# Shaping a nanobody against a Treponema helix-turn-helix regulator

A threonine on one of the target's helices sat among the nanobody's loops in the starting model, meeting both hydrophobic side chains and backbone. The target was a helix-turn-helix transcriptional regulator from Treponema, possibly just one domain of it. All structures and binding effects described here were predicted by computation, not measured in a laboratory.

Target sequence: MQVDYTKLWSRYKEMGHKNKTDLIEMAGISTNILAKLTKGEFISMDSIQRICKALNCDVGDICVINNVEG

Starting nanobody sequence: EVKLVESGGGLVQPGGSLRLSCAASGSLSSLVIVGWYRQTPGKQRDLVADIIGEDDTDYGDSVKGRFTISRDNTKNTVYLQMNSLKPEDTAVYYCYGYDEDGNKYWGQGTQVTVSS

Folding the sequences together gives this model.
């Protein structure tokens, strides 16, 4: 898992949303971007901007990057 | 193009079980999201369960712990195992899917009635 999107889903649920698929229309993201979110994969900064706008937050509010040195 | 056809609905007593099937006429693997909604008369469709990608499952609060969604891409079928059924689960159950291009597909629905 490259990115931890737990913060995104916690905020999404706190806002009263139950169905993850509704994020597609709310943020204007594709089904493939939604699938990447569930897998913890990288997405474009454009997609990050769309999600943050929909959830009224900033990038640090939706994800944690796994930057383990190795 | 994908067509979805539900089956397995019917009349069952409270506490009983049913397994719904949703057969896809195209390749089920082309759908990024598959799932089930239900609708009671005079109400909007409610999420029952869905699968995003391969294995990210979500359930509606009222069915969590009682229902299990699964998909079998080799059989082109989505399943909904419904256990511990209650009268409140009585509804028309709709299979749905979402492809990577954003096209959404709905089945015709199958009636589930939970009554003694």
């Amino acid at each position: 898992m490259q990115v931890d999107y737990t913060k995104l889903w916690s905020r999404y649920k706190e806002m009263g949303h139950k169905n993850k698929t509704d994020l597609i229309e709310m943020a204007g993201i594709s089904t493939n971007i939604l699938a990447k979110l569930t897998k913890g994969e990288f997405i474009s900064m454009d997609s990050i901007q769309r999600i943050c706008k929909a959830l009224n937050c900033d990038v640090g509010d939706i994800c944690v990057i796994n930057n383990v040195e190795g | 193009e994908v067509k979805l056809v539900e089956s397995g609905g019917g009349l069952v007593q409270p506490g009983g079980s049913l397994r719904l099937s949703c057969a896809a006429s195209g390749s089920l693997s082309s759908l990024v999201i598959v799932g089930w909604y239900r609708q009671t008369p005079g109400k909007q469709r409610d999420l029952v369960a869905d699968i995003i990608g391969e294995d990210d499952t979500d359930y509606g609060d009222s069915v969590k712990g009682r229902f299990t969604i699964s998909r079998d891409n080799t059989k082109n079928t989505v399943y909904l195992q419904m256990n511990s059924l209650k009268p409140e689960d009585t509804a028309v159950y709709y299979c749905y899917g979402y492809d990577e291009d954003g096209n959404k597909y709905w089945g015709q629905g199958t009636q589930v009635t939970v009554s003694s």

Numbering runs sequentially along each chain and follows no antibody scheme. The threonine was target Thr31. A script chose the substitutions, always in the nanobody, and each mutant was made from and compared with the baseline, the best design up to that point.

## CDR2 and CDR3 against the target helices

The first mutant had threonine in place of Ile52, a CDR2 residue that lay against target Lys20, Thr21, Leu34 and Thr38. It scored far below the baseline, and no reliable binding arrangement emerged. Threonine keeps isoleucine's branching but is smaller and polar, so it probably covered this patch of carbon atoms poorly.

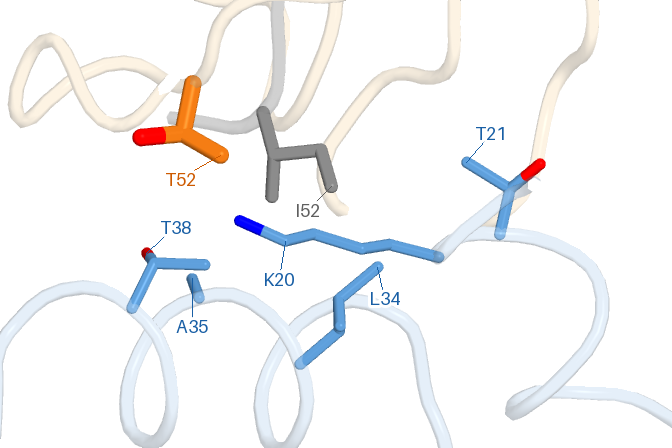
Threonine in place of Ile52 near target Lys20, Thr21, Leu34 and Thr38, with the old side chain gray, the new one orange and target residues blue. These views use one predicted model apiece and draw its polar contacts as dashes; the description keeps to bonds found in a majority of the models.

Next came histidine in place of both Ile52 and Tyr98, a CDR3 residue that rested on target Ile24 and Thr31. This mutant ranked much worse, and its placement was uncertain. Either polar ring may have been a poor match for a nonpolar contact.

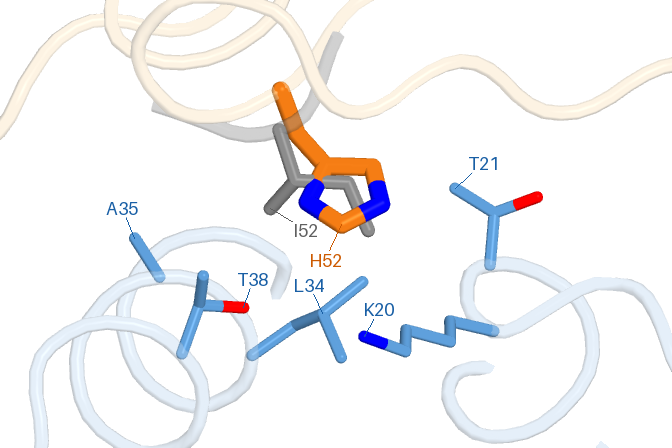
Histidine in place of Ile52, beside target Lys20, Leu34 and Thr38.

Another mutant combined leucine in place of Ile33, asparagine in place of Asp56, leucine in place of Asp58 and lysine in place of Tyr98. Ile33, in CDR1, had touched target Thr21. In CDR2, both aspartates had met target Lys20, Asp56 through a salt bridge, and Asp56 also touched target Thr38. The result was far inferior by the score. With no dependable model of the complex, the loss could not be traced to one substitution.

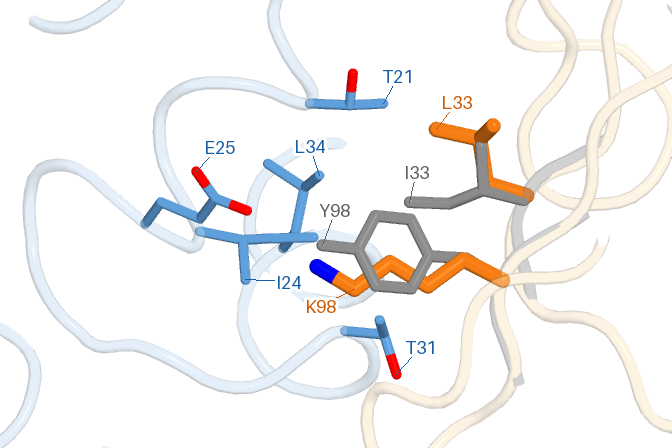
Lysine in place of Tyr98 and leucine in place of Ile33, overlaid on the baseline pose near target Thr21, Ile24 and Thr31.

Leucine in place of both Ile33 and Ile52 was then joined by glutamate in place of Asp50 and methionine in place of Glu100. Besides the isoleucine contacts, this involved CDR2's Asp50, which grazed target Asn19 and Thr21, and CDR3's Glu100, which made a backbone hydrogen bond to target Thr31. The mutant scored below the baseline and lacked a trustworthy pose. Leucine branches differently from isoleucine, which may have mattered.

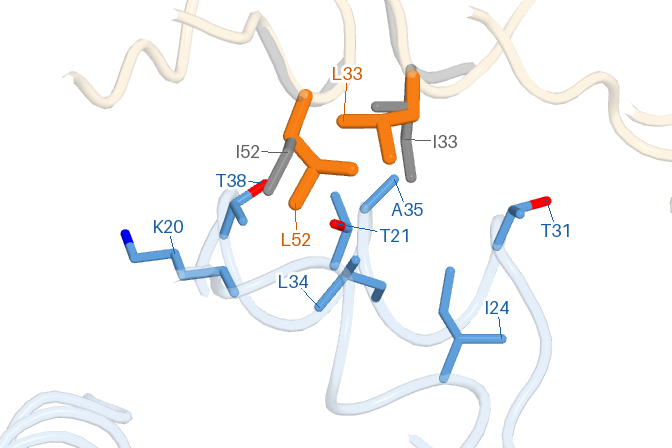
Leucine in place of Ile52 and Ile33, overlaid on the baseline pose near target Lys20, Thr21 and Leu34.

Leucine in place of Tyr98 and tyrosine in place of Glu100 altered two CDR3 residues that met target Thr31. The pair ranked far worse and could not be placed with confidence. Lost packing or a disturbed loop could have been responsible.

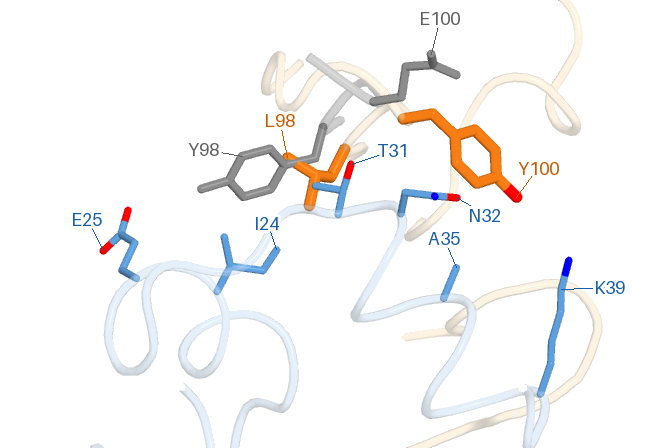
Tyrosine in place of Glu100 and leucine in place of Tyr98, near target Ile24, Thr31 and Asn32.

The next mutant had leucine in place of Ile52, over target Leu34, and phenylalanine in place of Tyr98, over target Ile24. It was inferior by the score, again with an uncertain pose. Both substitutions kept hydrophobic bulk, suggesting that exact shape or the tyrosine hydroxyl counted too.

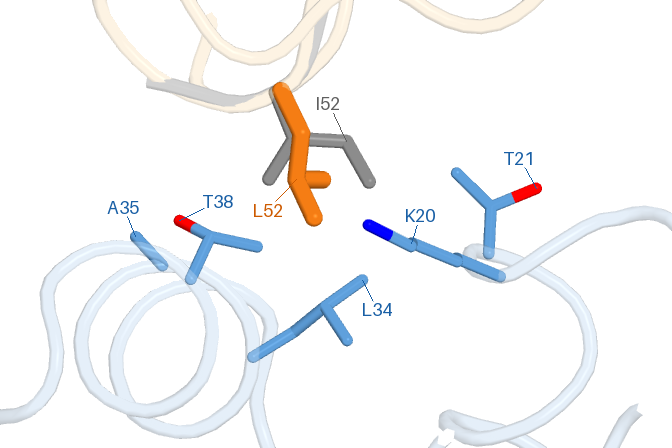
Leucine in place of Ile52, overlaid on the baseline pose beside target Lys20, Leu34 and Thr38.

## The charged side chains around the helices

Serine in place of Asp56 came with arginine in place of Tyr98. The aspartate had paired with target Lys20, and the tyrosine had covered target Ile24 and Thr31. This mutant scored far above the baseline and replaced it.

Ser56 hydrogen-bonded to target Thr38, while Arg98 lay along target Ile24 and formed a salt bridge with target Glu25. A short hydroxyl side chain suits a threonine partner, and arginine offers both a carbon stem and a charged tip. Either could have driven the gain, which came despite the loss of a salt bridge between framework Asp61 and target Lys18.

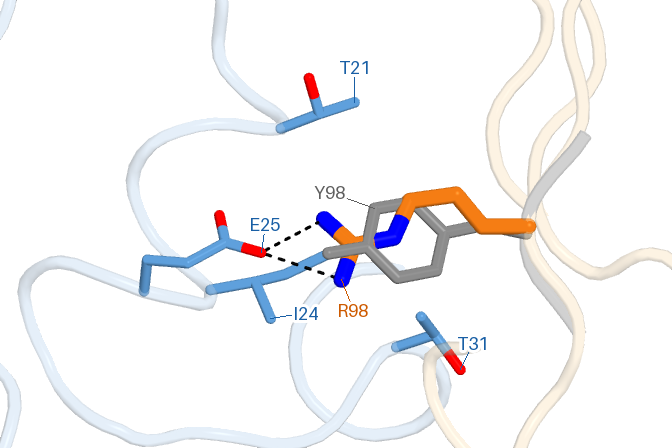
Arginine in place of Tyr98, among target Thr21, Ile24, Glu25 and Thr31.

On this baseline came methionine in place of Ile52, threonine in place of Ser56, glutamate in place of Asp58 and histidine in place of Asp99. Ile52 had nestled against target Leu34 and its neighbors, Ser56 had bonded to target Thr38, Asp58 now had a salt bridge with target Lys20, and Asp99 made a backbone hydrogen bond to target Thr31. The combination ranked much worse, leaving no credible pose from which to identify a cause.

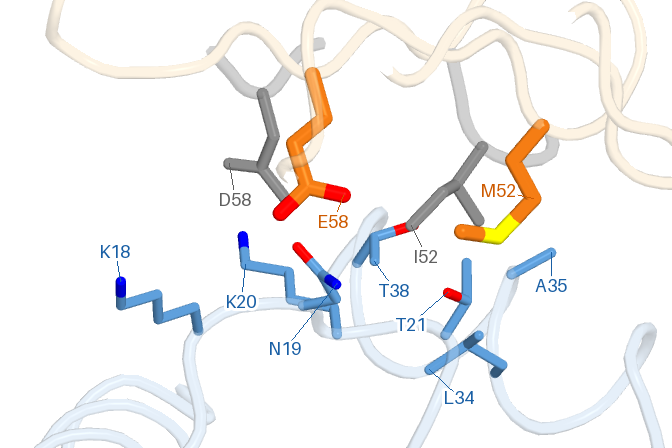
Methionine in place of Ile52 and glutamate in place of Asp58, near target Lys20, Leu34 and Thr38.

Glycine in place of Asp58 and lysine in place of Arg98 changed the partners of target Lys20 and Glu25, respectively. By the score, the mutant was far inferior, and its position was unresolved. Glycine cannot form a salt bridge, and lysine lacks arginine's broad, flat tip, so either might have contributed.

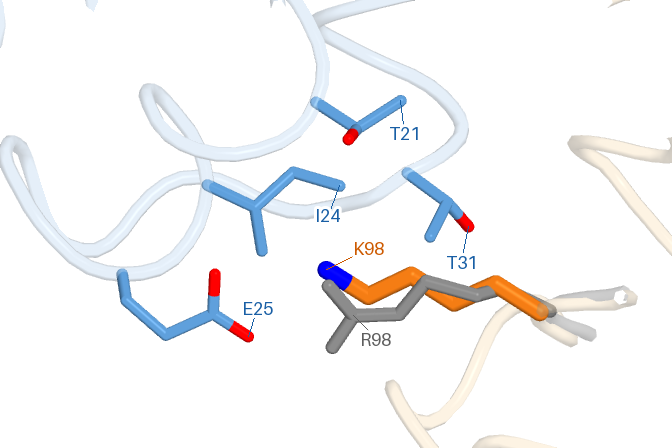
Lysine in place of Arg98, overlaid on the baseline pose near target Ile24 and Glu25.

## The surface from target Asn19 to Asn32

The following mutant carried isoleucine in place of Val32, glutamine in place of Asp50, tyrosine in place of Arg98 and phenylalanine in place of Asp101. Val32, in CDR1, had touched target Thr31, Asp50 had only brushed target Thr21, and Arg98 had met target Ile24 and Glu25. Asp101, in CDR3, had no lasting contact. The mutant ranked better, and all four substitutions were carried forward.

Gln50 hydrogen-bonded to target Asn19 and Thr21, plausibly because its longer amide side chain could reach both. Ile32 touched target Thr31 and Asn32, Tyr98 covered target Thr21, Ile24 and Thr31, and Phe101 found no consistent partner. Elsewhere, framework Tyr37 bonded to target Asn19, Lys104 took over the salt bridge with target Glu25, and Glu100 traded its backbone bond to target Thr31 for a hydrogen bond to target Asn32. No single substitution could be credited.

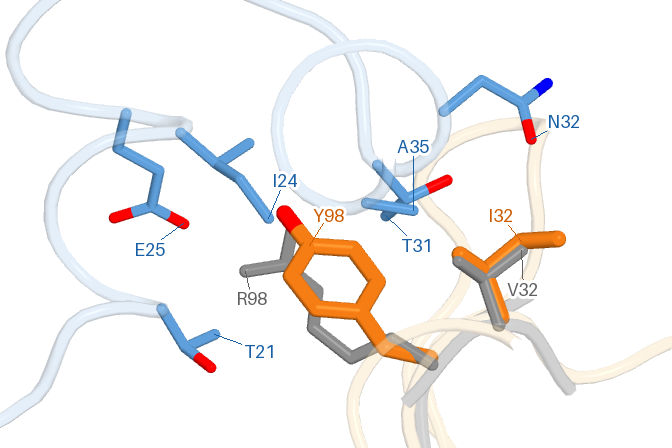
Tyrosine in place of Arg98 and isoleucine in place of Val32, near target Ile24, Thr31 and Asn32.

Methionine in place of Ile32, phenylalanine in place of Glu54, asparagine in place of Asp58 and lysine in place of Tyr98 were tried together. Ile32 and Tyr98 had flanked target Thr31, Glu54 in CDR2 had a salt bridge with target Lys39, and Asp58 had skimmed target Lys20. This mutant fell far below the baseline in score and had no reliable pose. Losing a charge pair and an aromatic contact together may explain it.

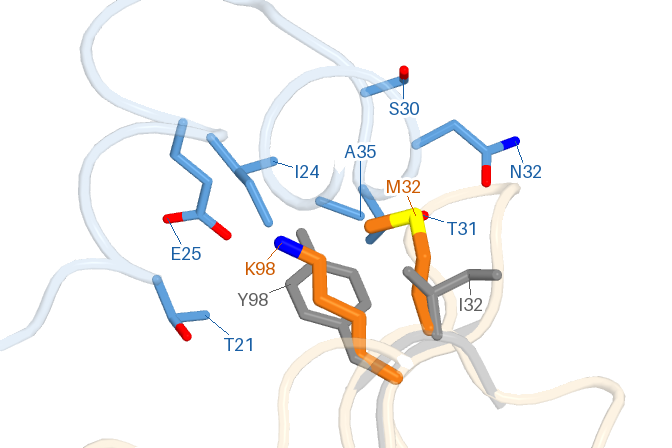
Methionine in place of Ile32 and lysine in place of Tyr98, overlaid on the baseline pose near target Ile24, Thr31 and Asn32.

Another set put leucine in place of Ile32, asparagine in place of Ile33, leucine in place of Gln50 and histidine in place of Ser56. The isoleucines had rested on target Thr31, Asn32 and Thr21, while Gln50 had bonded to target Asn19 and Thr21, and Ser56 to target Thr38. It ranked far worse, with its placement in doubt. A nonpolar group at a hydrogen-bonding position, and a polar one at a packing position, were both plausible liabilities.

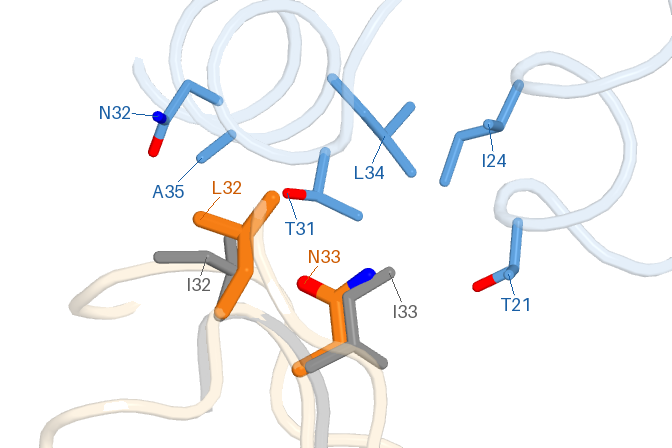
Asparagine in place of Ile33 and leucine in place of Ile32, overlaid on the baseline pose near target Thr21, Thr31 and Asn32.

## Around target Thr38 and Thr21

Lysine in place of Ser56, the hydrogen-bond partner of target Thr38, was paired with valine in place of Tyr96, a CDR3 residue that just reached target Thr21. The mutant was far inferior by the score.

Lys56 leaned on target Thr38 without the hydrogen bond, and Val96 made no persistent contact. Asp58 gained a salt bridge with target Lys20, but Glu54 lost its bridge to target Lys39, Tyr98 left target Ile24, and Glu100 lost its bond to target Asn32. A positive charge near target Lys39, or lost bulk at nanobody position 96, may have unsettled the interface.

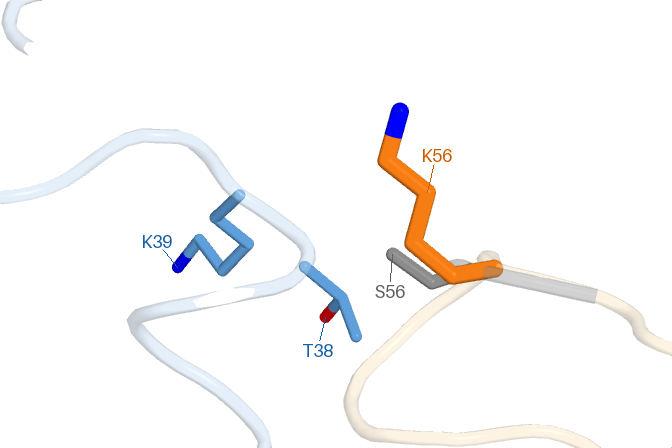
Lysine in place of Ser56, beside target Thr38 and Lys39.

Phenylalanine in place of Tyr96 removed only the hydroxyl from that residue at the edge of target Thr21. The mutant scored above the baseline and became the new one. Phe96 had no stable contact with the target, so the contacts did not explain the gain.

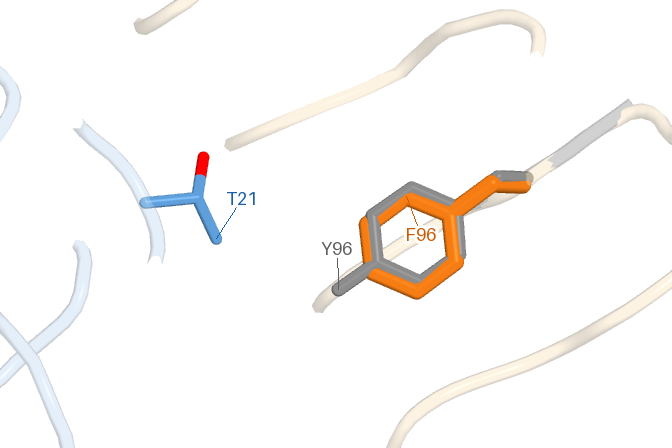
Phenylalanine in place of Tyr96, near target Thr21.

## Facing target Asn19, Thr21 and Thr31

Asparagine in place of Gln50 shortened the side chain that bonded to target Asn19 and Thr21. It ranked worse. Asn50 merely grazed both residues, and Tyr98 lost contact with target Thr21, although Asp58 settled against target Lys20. Since the amide was retained, its shorter reach was the likely problem.

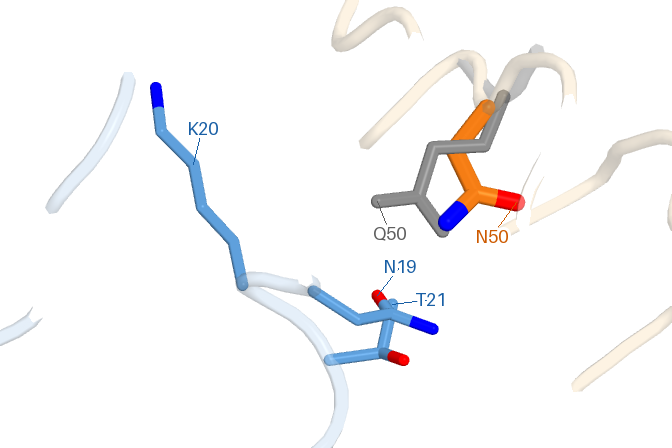
Asparagine in place of Gln50, near target Asn19, Lys20 and Thr21.

Isoleucine in place of Gln50 put a branched hydrocarbon at the same position, opposite target Asn19 and Thr21. This mutant scored far below the baseline and yielded no convincing pose. Isoleucine's side chain cannot hydrogen-bond, so it probably left those polar groups without a partner.

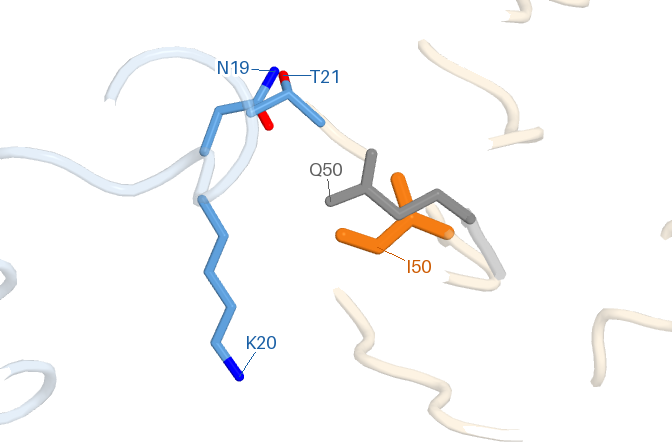
Isoleucine in place of Gln50, near target Asn19, Lys20 and Thr21.

Aspartate in place of Gln50 and alanine in place of Ser56 changed the residues bonded to target Asn19, Thr21 and Thr38. The pair proved much inferior by the score. Asp50 bonded only to target Thr21, and Ala56 touched target Thr38 without a hydrogen bond. Tyr37 also lost its bond to target Asn19, and Ile32 left target Asn32. The thinner polar network probably mattered, though the two substitutions could not be separated.

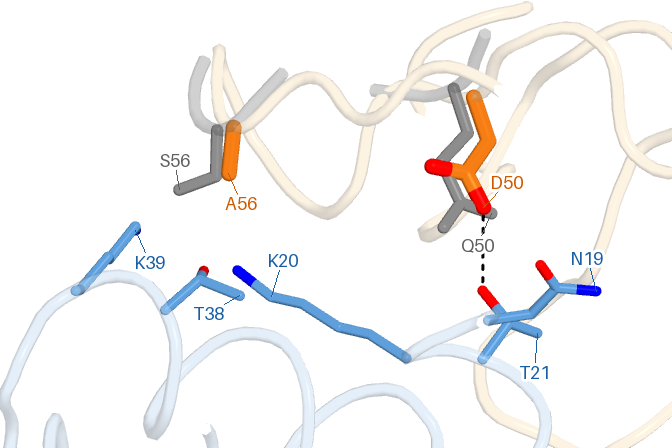
Aspartate in place of Gln50 and alanine in place of Ser56, near target Asn19, Thr21 and Thr38.

Valine in place of Ile32 trimmed the side chain lying on target Thr31 and Asn32. It ranked about level with the baseline, which was kept. Val32 touched the same residues, suggesting that isoleucine's extra carbon added little.

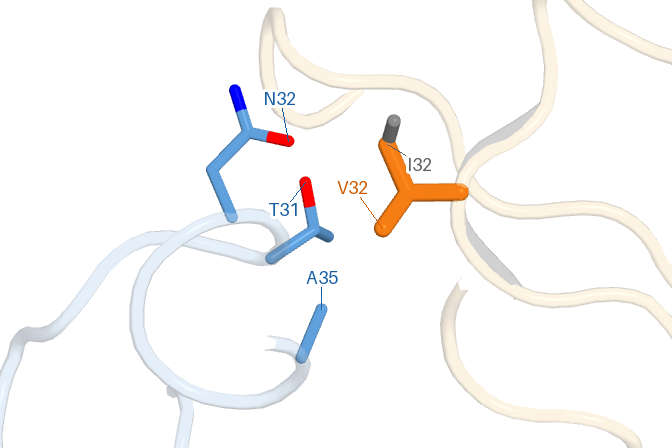
Valine in place of Ile32, near target Thr31, Asn32 and Ala35.

## The whole interface

The best design was the mutant that introduced Phe96. Relative to the start, it had isoleucine in place of Val32, glutamine in place of Asp50, serine in place of Asp56, and phenylalanine in place of both Tyr96 and Asp101. It ranked far better than the starting nanobody, and its interface was predicted with confidence.

Final nanobody sequence: EVKLVESGGGLVQPGGSLRLSCAASGSLSSLIIVGWYRQTPGKQRDLVAQIIGEDSTDYGDSVKGRFTISRDNTKNTVYLQMNSLKPEDTAVYYCFGYDEFGNKYWGQGTQVTVSS

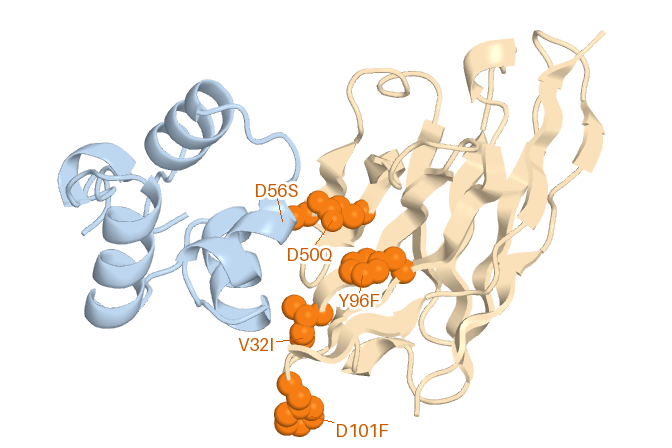
The final complex, with the target pale blue, the nanobody pale orange and side chains that differ from the start shown as orange spheres.

The predictions favored hydrophobic packing against the helices, framed by hydrogen bonds of the right reach. The clearest preferences were for isoleucine at nanobody position 52, against target Lys20, Leu34, Ala35 and Thr38, and glutamine at 50, bonding to target Asn19 and Thr21. Phenylalanine was preferred to tyrosine at 96 for unclear reasons, while valine and isoleucine served equally at 32.

Evidence from combined substitutions pointed to serine at 56 for target Thr38, isoleucine at 33 for target Thr21, and tyrosine or arginine at 98 for target Ile24. In the final model, Tyr37 and Leu47 met target Asn19, Asp99 made a backbone bond to target Thr31, and Glu100 bonded to target Asn32. Glu54, Asp61 and Lys104 formed salt bridges with target Lys39, Lys18 and Glu25, respectively.

The predictions argued against a small polar residue at nanobody position 52 and a shorter or nonpolar one at 50. Other replacements at 52, lysine at 98, and bulky or hydroxyl-free replacements for Ser56 also fared poorly, but only alongside other substitutions, so those cautions were less certain.